Q: The target is a GNAT superfamily N-acetyltransferase from Actinomycetes: MSLRIVRARPEDAFIVAALSLQFAIAVDGSREDGYLDRAAEHWVRHRGQLPTWFAERDGAHAGYLQASLSPTTTWPGVADGSRGQLWIHSMFVASDHRRAGVGSALLSACEIWANEAGIGVIRLRCEAGAEQFYDAAGYASAREVREKRLRPLR

The starting design is a 92-residue minibinder: EKFRILNRLLLKLVDIVAGNEDIDEEDVERLLMRLDLIIEMKEVTGNSFPPSVADRIEAALEKFIKKFPDNEELQKKINKIMEKLEKNVEKR

The predicted pose of the binder on its target:
């Protein structure tokens, strides 16, 4: 049994796009003609702000994690890096690979990278049913976060 | 040209692997896994490879068969990928 986490390089953009499509199909069946090329191009262009990891397990791609890195701001007496935040917006584990440590390994790789980069906080929107997973990984509720939608989701 | 960027990036990866004299069987197996995913996604979306892209991928795969002549299991995996690829090539 082998599980390997890979941080995506520019040459892996087509894998990032493929996994993004697989995730979208799994969530709600979303499709778009030409999405693979659009997603790959977008990720290559923005990859400095979209760190991505994918999991290889038993000869298959088992899942991926993608985050966005917010620009830092400044504050008197506070190191610039400590105000940076990483927002995890995609965490997907294929159904055949669940309960095999894939999600934890992806999250751990992201956390290690964030620590080495000096990022001060990792945030995410927790889906229903994932609370125990993220609680066990040390993620606390941050109920002070406020949201206002300016546009319909379409 | 649909999937121009995706095809270019895929060929770049294939060229990197095929051009590495020190590659081992595990490197080839990881490339096959990546090809399998891309072929599957093209099938799911009703898309195909340009013949020139498919020809270059097949040439690299044939090179791997020659490099590992005693590994019948790997050759079976490579041949399976070639069959899937050929089923997903644009009409010439």

Where do they meet?

A: The binder's first two helices cover target Phe14, Ile15, Ala18 and Leu36, a hydrophobic patch bordered by acidic residues. All structures and outcomes here are computed predictions, with nothing measured in a lab.

Q: Each trial alters the parent, the best binder so far. First, p.Arg30Lys with p.Met33Ser: keep or toss?

A: Toss; predicted binding worsens greatly. In the parent, Arg30 lies against target Arg4, and Met33 against target Glu56, Gly59, Ala60 and His61. The variant has no reliable placement; serine may be too short to cover that surface.

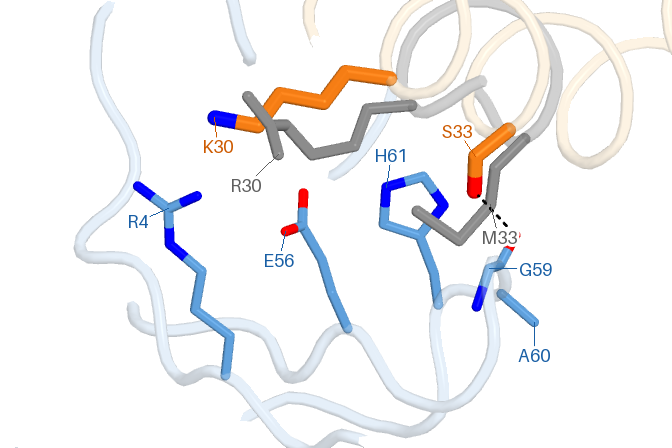
Substitutions p.Arg30Lys and p.Met33Ser, old side chains gray and new orange, with target Arg4, Glu56 and His61 in blue. Here and below, any dashes link polar atoms that lie close in one sampled model; a bond that most other predictions lack is treated as absent in the text.

Q: Assess whether p.Leu10Phe with p.Met41Ile damages binding.

A: It does; predicted binding suffers badly. Binder Leu10 normally meets target Phe14, and Met41 meets target Ala18, Leu21 and Leu36. Extra bulk or branching may fit poorly, but the new arrangement is uncertain.

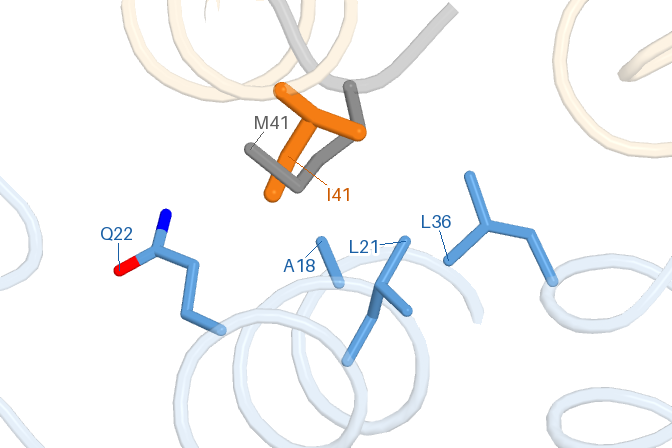
Substitution p.Met41Ile beside target Ala18, Leu21 and Leu36.

Q: Is p.Leu9Gln with p.Leu37Tyr bad news?

A: Yes, modelled binding weakens. The parent's Leu9 only grazes the target, while its Leu37 nestles among target Ile15, Ala18, Leu19 and His61. Tyrosine may crowd that site, though no trustworthy structure shows it.

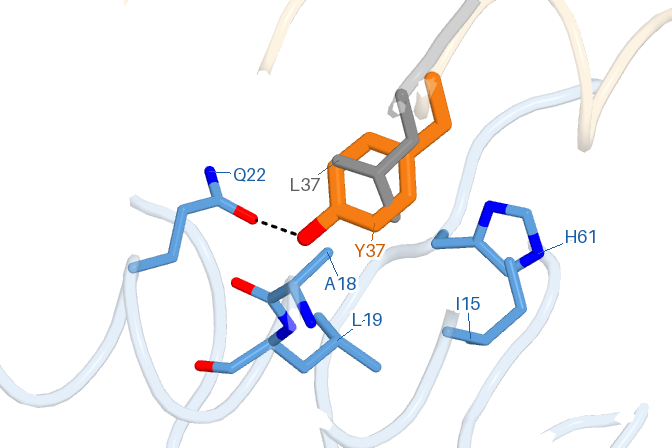
Substitution p.Leu37Tyr beside target Ile15, Ala18, Leu19 and His61.

Q: Keep or toss p.Met41Leu with p.Thr45Ile?

A: Toss; predicted binding worsens. Binder Leu41 retains target Ala18 but loses Leu21 and Leu36, suggesting that methionine's reach matters. Binder position 45 makes only glancing contact before and after.

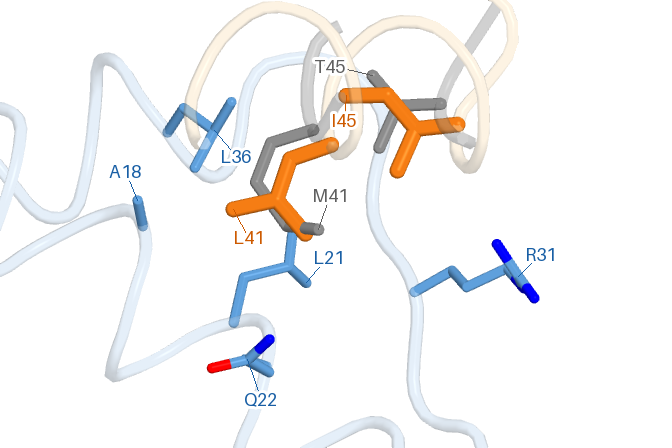
Substitutions p.Met41Leu and p.Thr45Ile beside target Ala18, Leu21, Arg31 and Leu36.

Q: Assess whether p.Leu9Phe with p.Met33His hurts binding.

A: It does; computed binding drops sharply, and no dependable complex emerges. Histidine may not follow the surface around target Gly59 as flexible methionine does, though the other substitution could contribute.

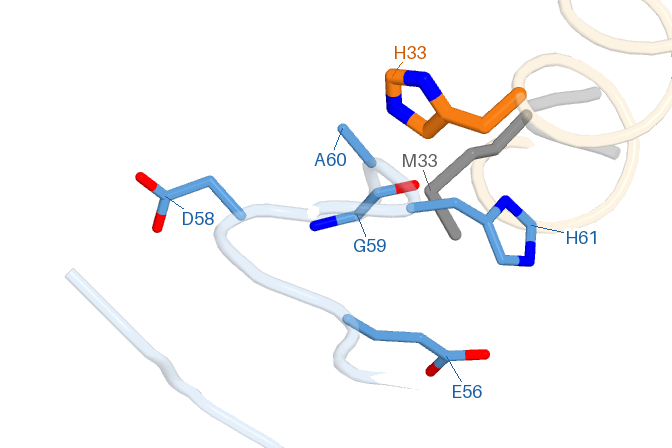
Substitution p.Met33His beside target Glu56, Gly59 and His61.

Q: Is p.Arg30Trp with p.Ile38Trp bad news?

A: Yes, very bad for predicted binding. The old side chains touch target Arg4 and Phe14, respectively. Two large rings may not fit there, but their placement is unresolved.

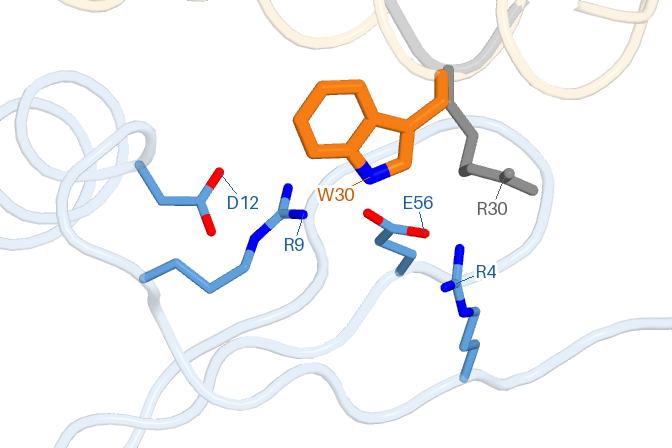
Substitution p.Arg30Trp, overlaid on the parent's pose, with target Arg4, Arg9, Asp12 and Glu56.

Q: Keep or toss p.Phe3Tyr with p.Leu10Met?

A: Either; predicted binding is about the same, so the parent stays. Binder Tyr3 retains target Leu36 and adds a hydrogen bond to target Gly34's backbone, without evident benefit. Binder Met10 rests on target Phe14, like leucine.

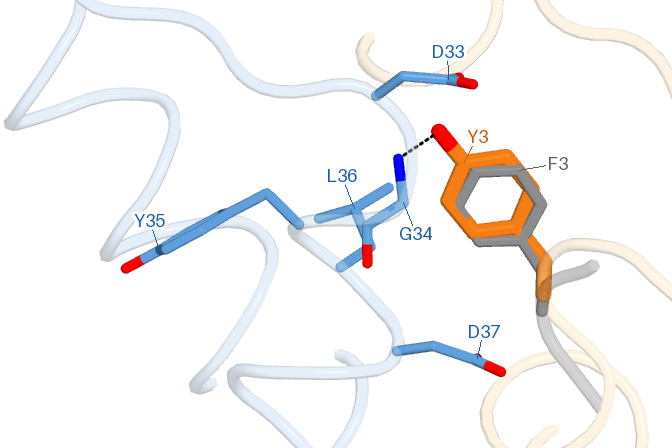
Substitution p.Phe3Tyr beside target Gly34, Leu36 and Asp37.

Q: Assess whether p.Ile5Asn with p.Met33Trp damages binding.

A: It does; modelled binding suffers greatly, leaving no credible arrangement. Asparagine may forfeit isoleucine's packing against target Asp37 and Glu41, and tryptophan may be too bulky beside target Gly59.

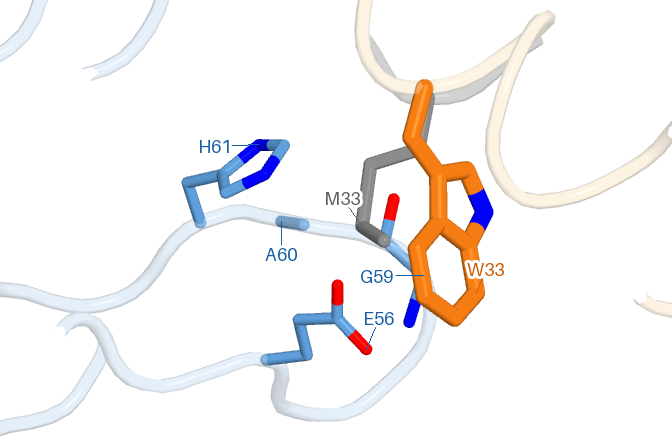
Substitution p.Met33Trp beside target Gly59, Ala60 and His61.

Q: Is p.Lys2Leu with p.Met33Phe bad news?

A: Yes, expected binding is much weaker. Leucine cannot make lysine's salt bridge to target Asp33, and a rigid ring replaces methionine near target His61. Either could matter; the new contacts are uncertain.

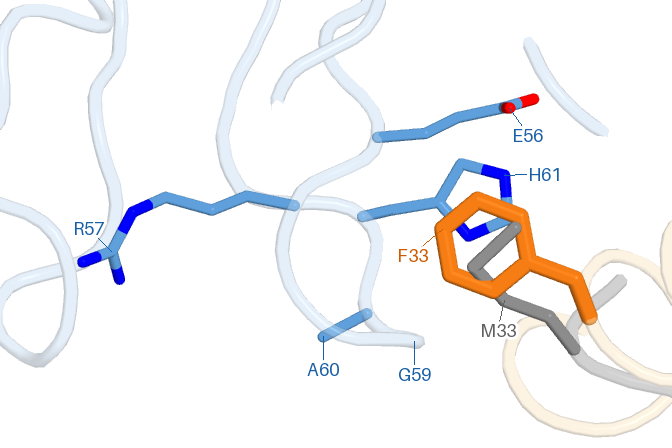
Substitution p.Met33Phe beside target Glu56, Gly59 and His61.

Q: Keep or toss p.Met33Tyr with p.Val44Asp?

A: Toss; predicted binding falls steeply, with no convincing placement. Binder Val44 hydrogen-bonds to target Arg31 through its backbone, which aspartate also has, so the added charge or the ring at binder position 33 may be responsible.

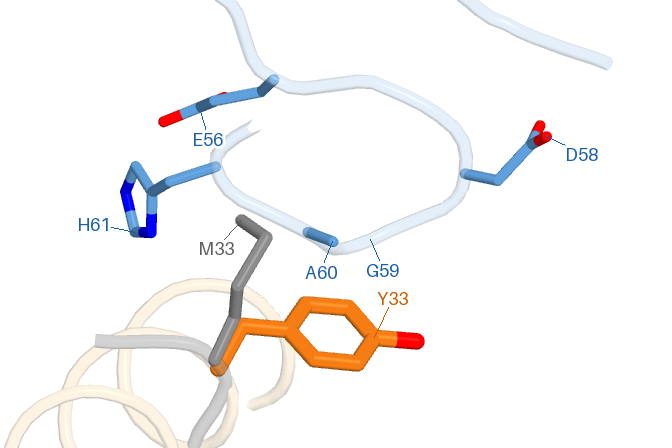
Substitution p.Met33Tyr beside target Glu56, Gly59 and His61.

Q: Assess whether p.Leu9Tyr with p.Met41Phe harms binding.

A: It does; computed binding suffers severely. Rings replace a peripheral leucine and the methionine lying against target Ala18, Leu21 and Leu36. Crowding is plausible, but the structure is too uncertain to confirm it.

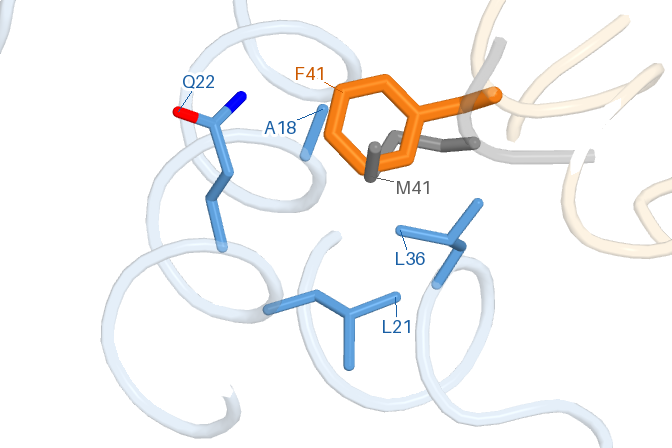
Substitution p.Met41Phe beside target Ala18, Leu21 and Leu36.

Q: Is p.Leu6Pro with p.Arg34Asn bad news?

A: No, it's very good news for predicted binding, and this becomes the parent. Binder Arg34 has salt bridges to target Asp12 and Glu56 but sits near the positive target Arg9. Asn34 gives these up, retains target Ile15 and hydrogen-bonds to target His61.

Binder Pro6, near the start of the first helix where proline is often tolerated, retains target Phe14 and trades Leu36 and Asp37 for Ala40 and Glu41. The binder shifts: its Arg4 gains a salt bridge to target Glu41, while its Ile5 leaves target Asp37 and Glu41. Better seating or less repulsion may explain the gain; neither substitution is tested alone.

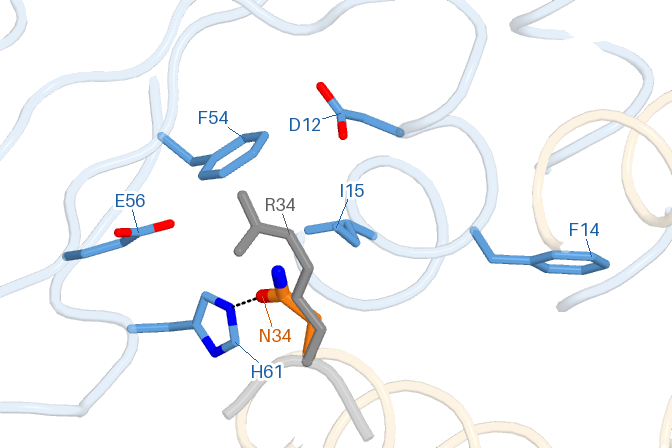
Substitution p.Arg34Asn beside target Asp12, Ile15, Glu56 and His61.

Q: Keep or toss p.Pro6His with p.Lys12Asn?

A: Toss; modelled binding worsens greatly. Binder His6 hydrogen-bonds to target Asp37 but loses Ala40 and Glu41. Salt bridges from binder Lys12 to target Glu11 and binder Arg4 to target Glu41 also vanish, probably outweighing the new bond.

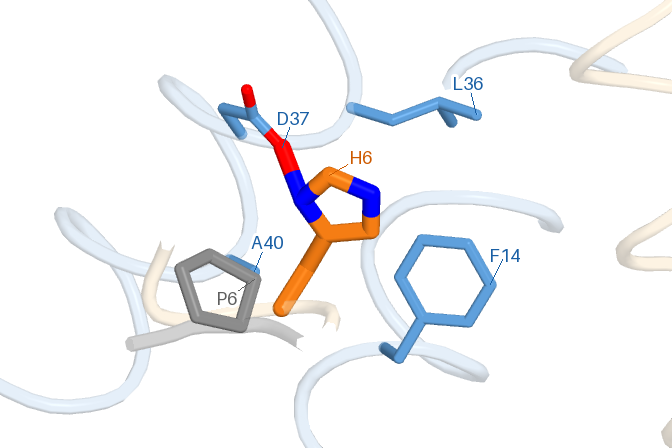
Substitution p.Pro6His, with the parent overlaid on the new pose, beside target Phe14, Asp37 and Ala40.

Q: Assess whether p.Leu9Gly with p.Ile16Arg damages binding.

A: It doesn't; predicted binding improves, and both carry forward. Glycine sheds leucine's packing against target Pro10, Glu11 and Val44, while binder Ile5 and Pro6 now reach that valine. Binder Arg16 turns a faint contact with target Glu11 into a salt bridge, despite nearby target Arg9. Both the repacking and the charge pair may help.

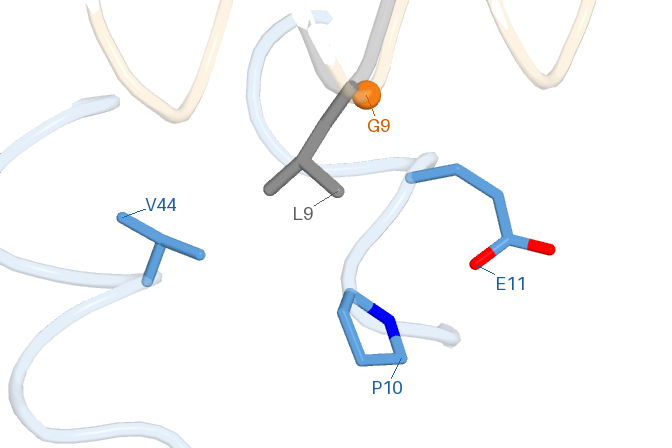
Substitution p.Leu9Gly beside target Pro10, Glu11 and Val44.

Q: Is p.Ile5Glu with p.Gly46Asn bad news?

A: Neither good nor bad for predicted binding; the parent stays. Binder Glu5 retains target Val44 and adds a salt bridge to target Arg47. Binder Asn46 hydrogen-bonds to target Asp33, where glycine has no steady partner. These gains don't explain the flat result.

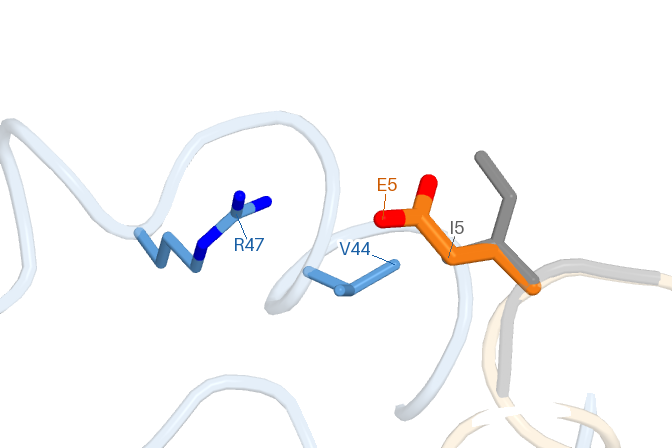
Substitution p.Ile5Glu beside target Val44 and Arg47.

Q: Keep or toss p.Leu13Ile with p.Met33Asn?

A: Toss; computed binding worsens. Binder Ile13 meets target Glu11 more firmly than leucine does, but Asn33 exchanges methionine's broad packing for a hydrogen bond to target Gly59's backbone, probably a poor trade.

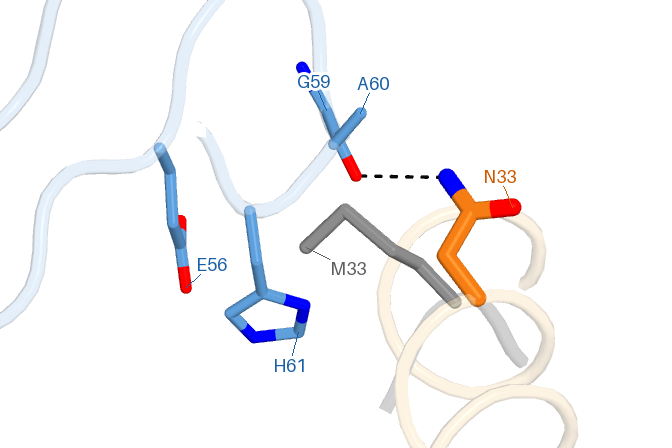
Substitution p.Met33Asn beside target Glu56, Gly59, Ala60 and His61.

Q: Assess whether p.Val44Ala with p.Lys76Ala hurts binding.

A: It does; predicted binding suffers badly. Binder Val44 only brushes the target, Ala44 gains a backbone hydrogen bond to target Arg31, and binder position 76 has no steady contact either way. Elsewhere, binder Pro6, Lys42 and Thr45 lose interactions with target Val44, Asp37 and Gly34, respectively, suggesting an indirect effect.

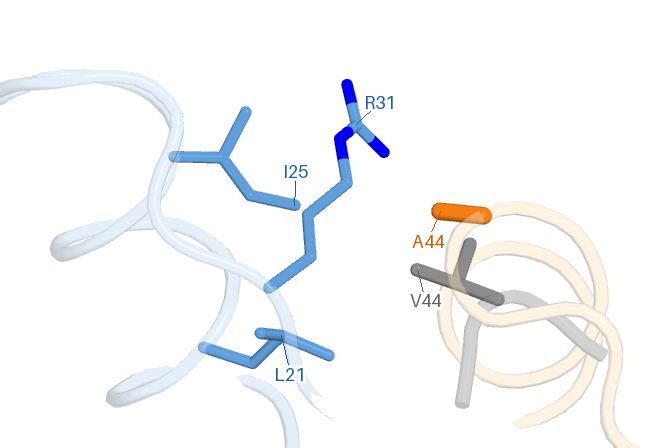
Substitution p.Val44Ala beside target Leu21, Ile25 and Arg31.

Q: Which design is best overall?

A: The one carrying p.Leu6Pro, p.Leu9Gly, p.Ile16Arg and p.Arg34Asn, predicted to bind far better than the start: EKFRIPNRGLLKLVDRVAGNEDIDEEDVERLLMNLDLIIEMKEVTGNSFPPSVADRIEAALEKFIKKFPDNEELQKKINKIMEKLEKNVEKR

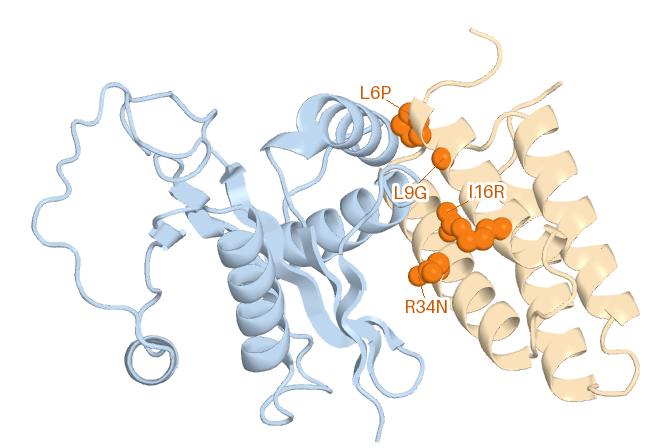
The final complex, target pale blue and binder pale orange, with side chains that differ from the start as orange spheres.

Q: What does this target want from a binder?

A: The predictions favor a nonaromatic hydrophobic face on the second helix: Met33 across target Gly59 to His61, Leu37 and Met41 around target Ala18, and Ile38 on target Phe14. Binder position 10 also meets that phenylalanine and accepts leucine or methionine.

Around this core, they favor binder Pro6 together with a small, neutral Asn34, and Gly9 together with Arg16. Binder Arg4, Arg16, Arg30 and Lys42 pair with target Glu41, Glu11, Glu56 and Asp37, respectively, while binder Thr45 and Asn47 hydrogen-bond along target Gly34 to Asp37.

They disfavor rings or short polar side chains at binder position 33, branching or a ring at 41, and bulky aromatics at 37 and 38. Extra polar contacts at the edge bring no assured gain. Because every trial pairs substitutions, each single-position preference remains an inference.